Engineer: The target is the molybdopterin synthase sulfur carrier subunit from Alphaproteobacteria: MKVFVRVLGFSNIDTIGLGPTGESYIQIPIGTSLSEFIAQLPIPNSSPAILVNGSTIPPEKRASRLLLDKDEITIFPALKGGNLFFKLPKICSID

The starting nanobody, numbered sequentially along its chain, is: QVQLVESGGGLVQPGRSLRLSCAASGYAARLYATAWYRQAPGKQRELVASIDFFGRINYADSVKGRFTISRDNGKNTVYLQMNSLKPEDTAVYYCNVNDGDYWGQGTQVTVSS

Predicted structure:
Amino acid sequence: MKVFVRVLGFSNIDTIGLGPTGESYIQIPIGTSLSEFIAQLPIPNSSPAILVNGSTIPPEKRASRLLLDKDEITIFPALKGGNLFFKLPKICSID
Amino acid sequence: QVQLVESGGGLVQPGRSLRLSCAASGYAARLYATAWYRQAPGKQRELVASIDFFGRINYADSVKGRFTISRDNGKNTVYLQMNSLKPEDTAVYYCNVNDGDYWGQGTQVTVSS
Repeated sequence: MKVFVRVLGFSNIDTIGLGPTGESYIQIPIGTSLSEFIAQLPIPNSSPAILVNGSTIPPEKRASRLLLDKDEITIFPALKGGNLFFKLPKICSID
Repeated sequence: QVQLVESGGGLVQPGRSLRLSCAASGYAARLYATAWYRQAPGKQRELVASIDFFGRINYADSVKGRFTISRDNGKNTVYLQMNSLKPEDTAVYYCNVNDGDYWGQGTQVTVSS
């Protein structure tokens, strides 16, 4: 199955393998959890914020969140103290 | 875009070995799902070996025990070690990334006495 992955706000997006826009479809096995998926990505931050289909998935729910075909995963830095650097971006908000 | 460059093909005698390489360049700093395919003249392209997102490996029955696929994400390179080559291994070998999204141009392997 393929999932759409977008990584925002990290300085070394190139090292993640998602292209110059920091987004790509990735082929993964059926039954992959969000925590298993994130563990394979070389994210430079140990505590990122994660959305799946626009909904925040907190760290304690990531192991039980099974990914579905065409799920949209957004990964970005959480500010120290748990504050998001970006307010939850609307998918339709465009620069 | 990912660009795939295959190398290591050639003409060899039966029983010899070759090592194929597929180097990825461009914006892709990591390889995830990867595979080798081959196509002989007049035949359909067939899967030879694959590595999934978690590194789980599968082989075609015709190559098990003779071929070894590996991946080095530090070098963005996928390898196919081909031992005990047979005339029926003669084909163009193709590298593939992300389950068909990216293909190399192919490298010819010819096994002939």

Analyst: Every structure and outcome here is a model's prediction, not a laboratory measurement.

Engineer: Would the nanobody's Asp101→Asn variant bind better or worse than the starting design?

Analyst: Worse, by prediction. Asp101 in CDR3 forms a salt bridge with target Lys2, and the variant cannot be placed reliably. Asparagine is similar in size but neutral, which suggests the charge matters.

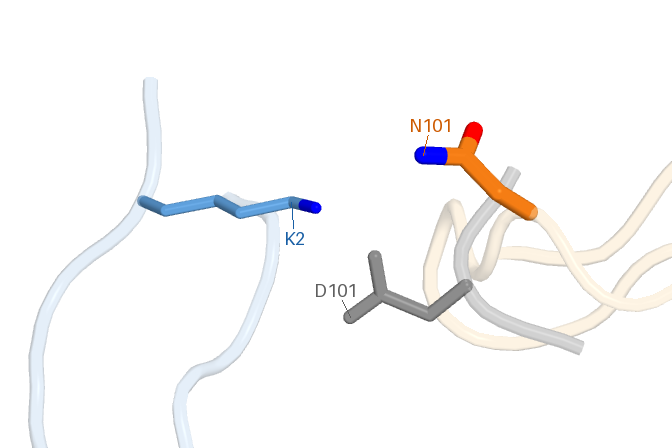
Asp101→Asn near target Lys2, overlaid on the earlier pose, with the old side chain gray, the new orange and target residues blue. In every panel, a dashed line is a polar contact in that particular model; the description keeps to bonds found in a majority of the models.

Engineer: What does Ala28→Gly in CDR1 do to affinity?

Analyst: It reduces predicted affinity. Ala28 only grazes target Gly17, so that contact explains little. The variant's pose is uncertain, perhaps because glycine loosens the loop.

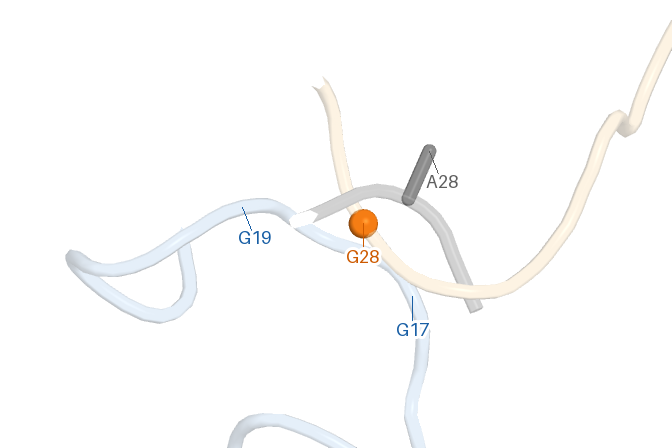
Ala28→Gly near target Gly17 and Gly19.

Engineer: Which way does binding move with Ala29→Asn plus Phe53→Tyr?

Analyst: Sharply downward in the model, with no dependable pose. Ala29 rests against target Thr15, while Phe53 in CDR2 sits among target Ile26, Ile28, Phe37 and Gln40. A hydroxyl may suit that largely hydrophobic patch poorly, but either substitution could be responsible.

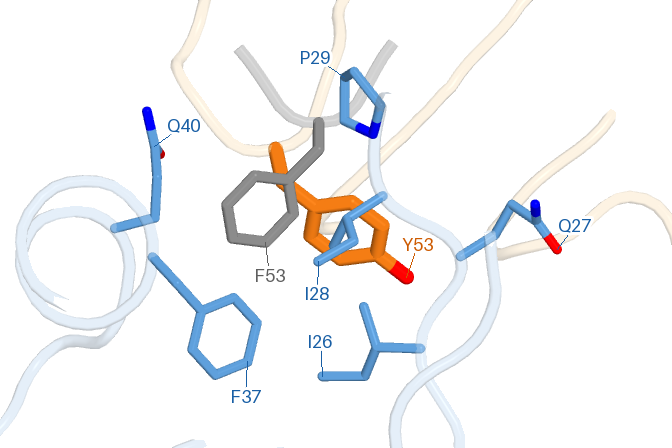
Phe53→Tyr beside target Ile26, Ile28, Phe37 and Gln40.

Engineer: Rank Phe53→Trp against the running best, still the starting design.

Analyst: The running best is predicted to bind more strongly. Tryptophan keeps the same neighbors and adds target Pro29. CDR1 gains contacts with target Gly17, but binder Tyr27 loses target Pro20, and binder Tyr32 loses target Leu41 and its hydrogen bond to the Ile16 backbone. The larger ring may shift the binder's fit.

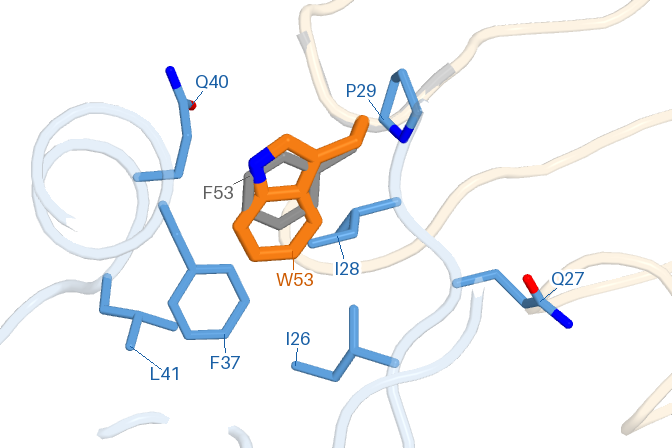
Phe53→Trp beside target Ile26, Ile28, Pro29, Phe37 and Gln40.

Engineer: Is Ala29→Pro a downgrade?

Analyst: No, a predicted upgrade, and it becomes the running best. Position 29 gives up target Thr15, but binder Leu31 now meets target Leu18 and Leu41. Binder Tyr32 leaves Leu41 and trades its Ile16 hydrogen bond for one to target Ser24. Proline probably acts indirectly, by reshaping CDR1.

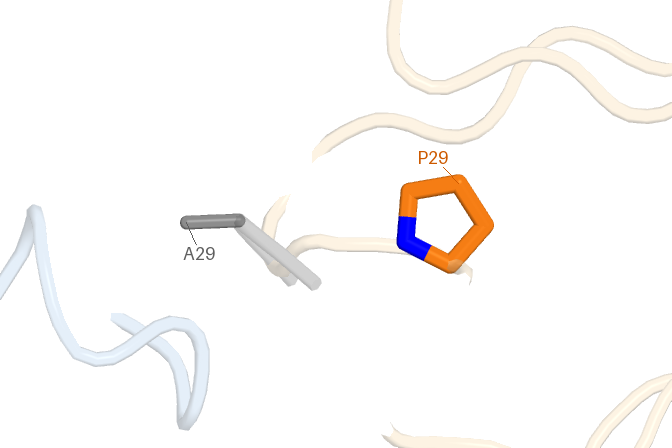
Ala29→Pro, with the old binder overlaid on the new pose and no target residue near enough to draw.

Engineer: Would Phe53→Leu with Asp101→Glu bind better or worse?

Analyst: Far worse, the model says, and the pose is unresolved. Leucine offers the hydrophobic patch less surface, and glutamate's extra length may misalign the salt bridge to target Lys2. Their effects cannot be separated.

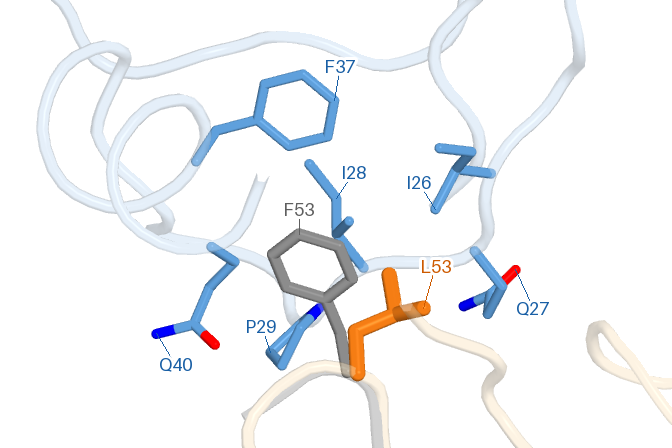
Phe53→Leu, overlaid on the earlier pose, near target Ile26, Ile28, Phe37 and Gln40.

Engineer: What do Ala28→Ser and Tyr32→Phe do to affinity?

Analyst: They leave predicted affinity about the same, so the running best stays. Serine skims target Gly17 as alanine does. Phe32 still touches target Ser24 but loses the hydrogen bond and target Ile26, while binder Arg30 loses target Pro42. The tyrosine hydroxyl seems dispensable here.

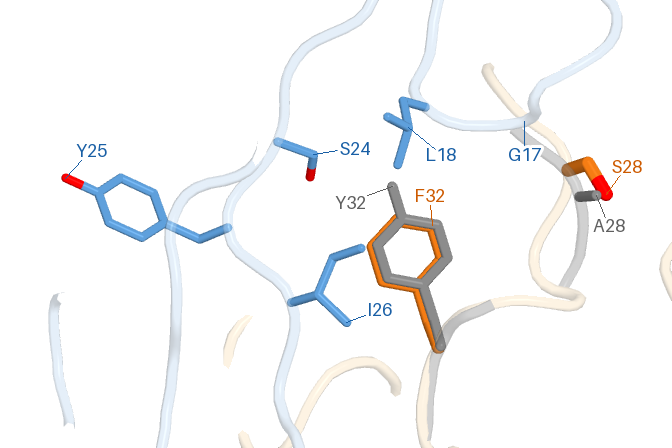
Tyr32→Phe and Ala28→Ser near target Gly17, Ser24 and Ile26.

Engineer: Which direction does binding take with Gly26→Arg and Phe54→Asn?

Analyst: Steeply downward, by prediction, with no trustworthy placement. Gly26 in CDR1 lies just within reach of target Pro20, and Phe54 in CDR2 covers target Pro29, Thr32, Glu36 and Gln40. A small amide probably cannot replace that ring, though arginine could also disturb CDR1.

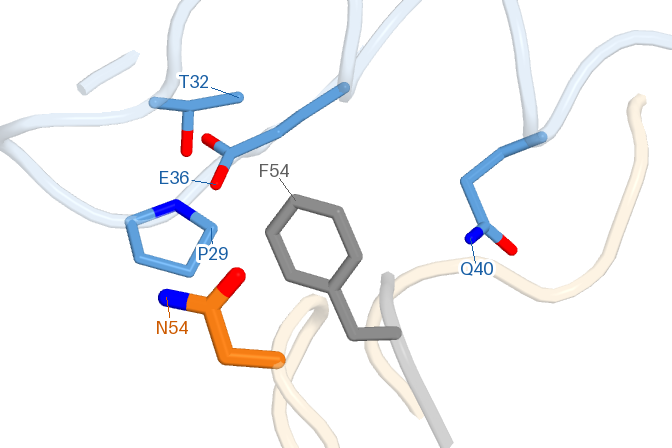
Phe54→Asn near target Pro29, Thr32, Glu36 and Gln40.

Engineer: How does the combination of Ala28→Ser, Tyr32→Phe and Asn58→Thr rank against the running best?

Analyst: They look equivalent in the model, so nothing carries forward. Ser28 and Phe32 behave as before, and CDR2 position 58 makes no lasting target contact with either side chain.

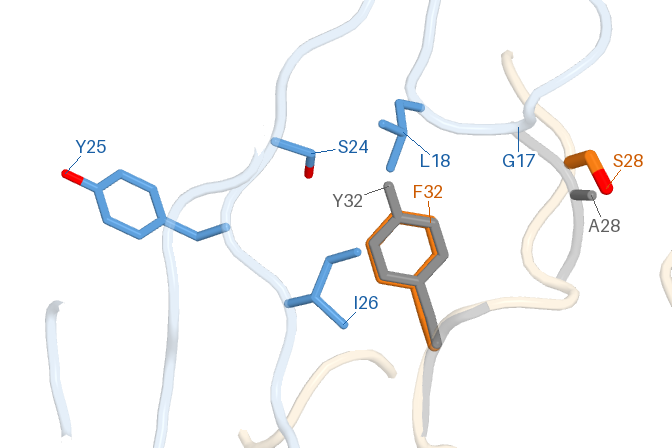
Tyr32→Phe and Ala28→Ser beside target Gly17, Ser24 and Ile26.

Engineer: Should Tyr27→Asn, Phe54→Leu and Asn98→Ser together count as a downgrade?

Analyst: Yes, a large predicted one, leaving the pose in doubt. Binder Tyr27 leans on target Leu18, and Asn98 in CDR3 hydrogen-bonds to the backbone of target Tyr25 and Gln27, which shorter serine may not reach. With Phe54's ring also gone, all three loops change, so no single cause stands out.

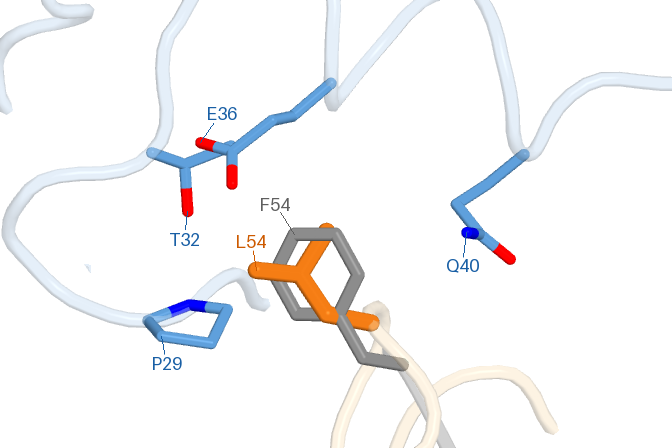
Phe54→Leu near target Pro29, Thr32, Glu36 and Gln40.

Engineer: Would Tyr27→Asp, Tyr32→Ile and Phe53→Ile together bind better or worse?

Analyst: Much worse in the prediction, with no settled pose. Three rings disappear, from beside target Leu18, Ser24 and the Phe37 patch respectively. Branched isoleucine may fit poorly where flat rings sit, but no substitution is isolated.

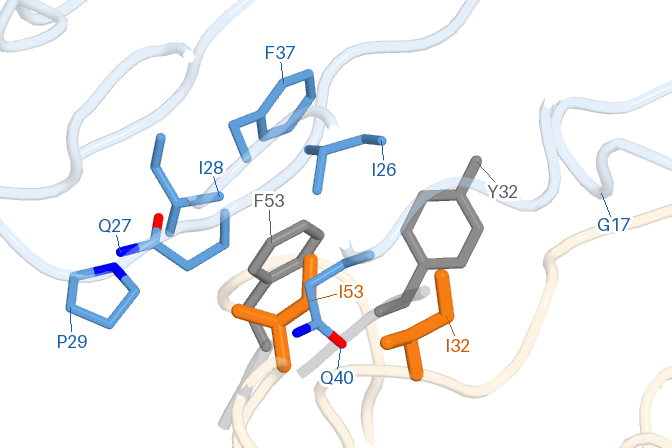
Phe53→Ile and Tyr32→Ile, overlaid on the earlier pose, near target Gly17, Ile26, Ile28 and Phe37.

Engineer: What do Pro29→Leu, Tyr32→Phe and Arg56→Lys do to affinity?

Analyst: They raise predicted affinity, and all three enter the running best. Neither position 29 nor CDR2 position 56 holds the target, before or after. Phe32 keeps target Ser24 and Ile26 without the hydrogen bond. Binder Ala28 gains a backbone hydrogen bond with target Gly17, and Leu31 replaces Arg30 against target Pro42. CDR1 may be seated better, though the credit cannot be divided.

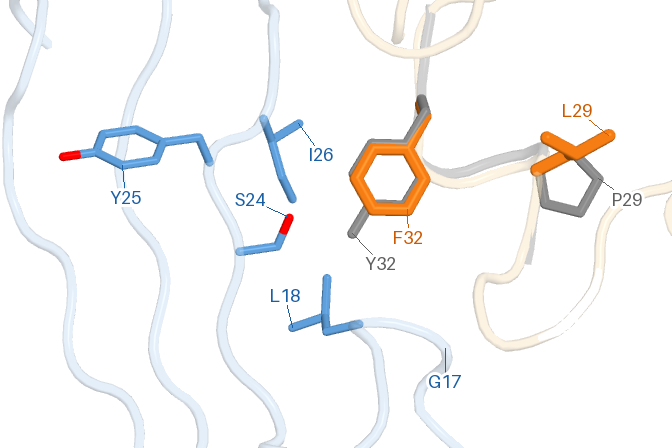
Tyr32→Phe and Pro29→Leu, shown with target Gly17, Leu18, Ser24 and Ile26.

Engineer: Which way does binding go with Phe32→Ile and Phe54→Pro?

Analyst: Far downward in the model, which finds no convincing pose. One ring leaves target Ser24 and Ile26, and the other leaves the surface around target Pro29. Proline may also distort CDR2.

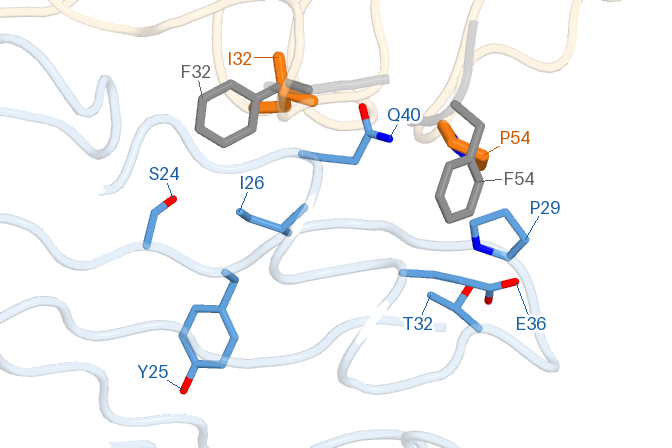
Phe54→Pro and Phe32→Ile near target Ser24, Ile26, Pro29 and Glu36.

Engineer: Rank Phe32→Tyr plus Phe54→His against the running best.

Analyst: The running best is expected to bind more strongly. Tyr32 regains its hydrogen bond to target Ser24. His54 keeps target Pro29 and hydrogen-bonds to target Thr32, but loses Glu36 and Gln40. Binder Gly26 gains a backbone hydrogen bond with target Gly19, while Asp99 loses one to target Lys2. The new bonds apparently do not make up for the losses.

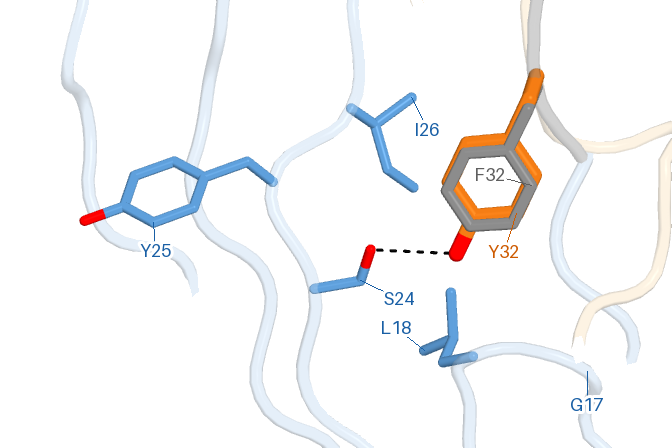
Phe32→Tyr near target Ser24, Tyr25 and Ile26.

Engineer: Is Phe54→Leu alone a downgrade?

Analyst: Yes, a predicted downgrade. Of the ring's four target partners, leucine keeps only Pro29. Binder Asp52 also reaches that proline, but Asp99 again loses its bond to target Lys2. Hydrophobicity alone seems insufficient, and the ring's breadth probably matters.

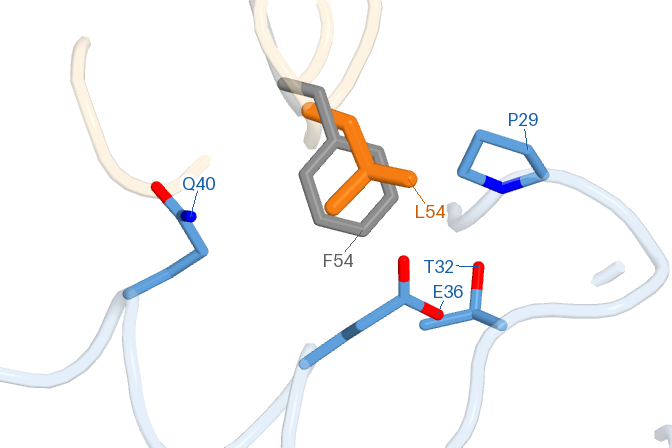
Phe54→Leu beside target Pro29, Thr32, Glu36 and Gln40.

Engineer: Would Tyr27→Gln, Phe32→Leu and Asp101→Glu together bind better or worse?

Analyst: Worse, as modelled. Binder Gln27 keeps target Leu18 and trades Gly19 for a hydrogen bond to Ser24. Leu32 merely brushes target Tyr25 and Ile26, and Glu101 makes no salt bridge despite its charge. Binder Leu31 also loses target Pro42, and Asn98 loses target Lys2 and Ile26, so the weakening appears widespread.

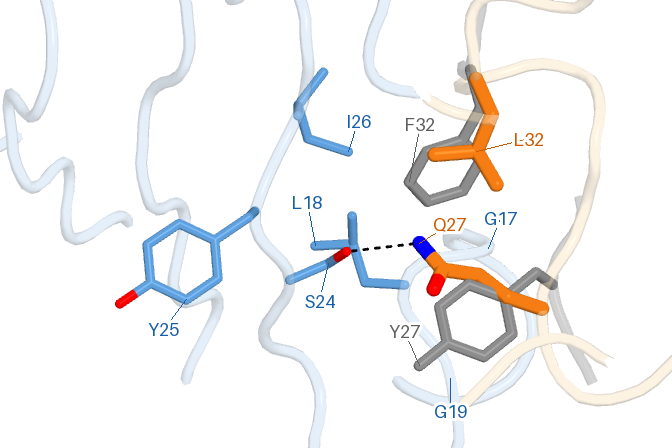
Tyr27→Gln and Phe32→Leu near target Leu18, Gly19, Ser24 and Ile26.

Engineer: What do Tyr27→Arg and Phe32→Tyr do to affinity?

Analyst: They raise it in the prediction, and the pair joins the running best. Arg27 gives up target Leu18 and Gly19 and hydrogen-bonds to Ser24. Tyr32 bonds to the same serine while losing target Ile26. Two polar partners may suit that serine's hydroxyl, but neither substitution is tested alone.

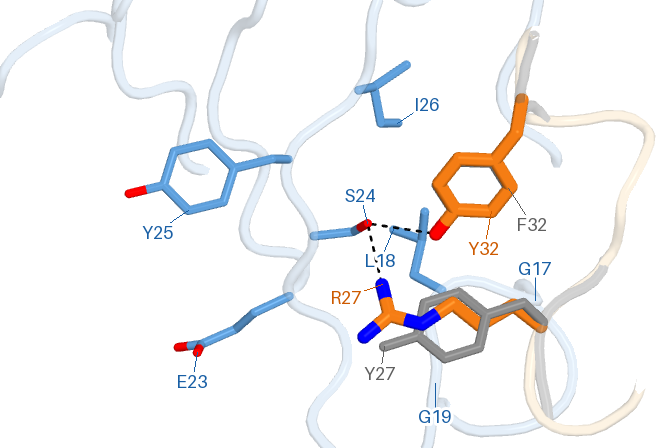
Phe32→Tyr and Tyr27→Arg near target Leu18, Gly19, Glu23 and Ser24.

Engineer: In which direction do Leu31→Met and Tyr32→Ile move binding?

Analyst: Strongly downward, by prediction. Met31 keeps target Gly17, Leu41 and Pro42 but loses Leu18, and Ile32 no longer holds the target. Binder Arg27 gains a hydrogen bond to the Gly17 backbone, but Ala28 loses its hold there and Asn98 loses target Ile26. Every Ile32 variant fares badly, though always alongside other substitutions.

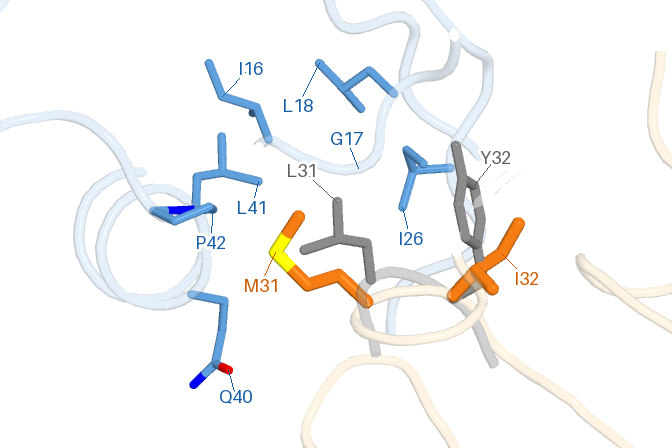
Leu31→Met and Tyr32→Ile near target Gly17, Leu18, Leu41 and Pro42.

Engineer: Which design comes out best overall?

Analyst: The one carrying Tyr27→Arg, Ala29→Leu and Arg56→Lys relative to the start, with Tyr32 restored. It is predicted to bind far better than the starting design, with a confidently modelled interface: QVQLVESGGGLVQPGRSLRLSCAASGRALRLYATAWYRQAPGKQRELVASIDFFGKINYADSVKGRFTISRDNGKNTVYLQMNSLKPEDTAVYYCNVNDGDYWGQGTQVTVSS

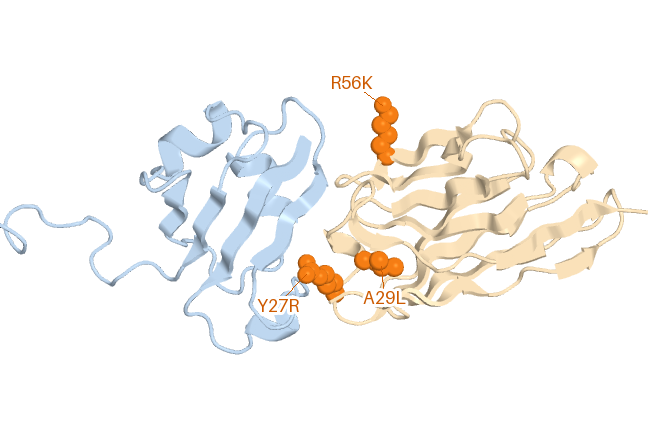
The final complex, with the target pale blue, the binder pale orange and side chains that differ from the start as orange spheres.

Engineer: What does this target want from a binder?

Analyst: In CDR2, the predictions favor phenylalanine at 53, against target Ile26, Ile28, Phe37 and Gln40, and at 54, across target Pro29, Thr32, Glu36 and Gln40. In CDR3, they favor Asp101 paired with target Lys2, and Asn98 bonded to the backbone of the target's Tyr25 and Gln27, though Asn98 is never varied alone.

In CDR1, they favor Ala28 against target Gly17, hydrophobic Leu31 against target Leu18, Leu41 and Pro42, and an aromatic ring at 32, with Tyr32 and Arg27 both bonding to target Ser24 in the best design. Position 29 seems to act through loop shape, with proline or leucine.

The clearest things to avoid are tryptophan at 53, leucine at 54, glycine at 28 and neutral asparagine at 101. Aliphatic side chains at 32 and glutamate at 101 also look unfavorable, though that evidence comes only from combined substitutions.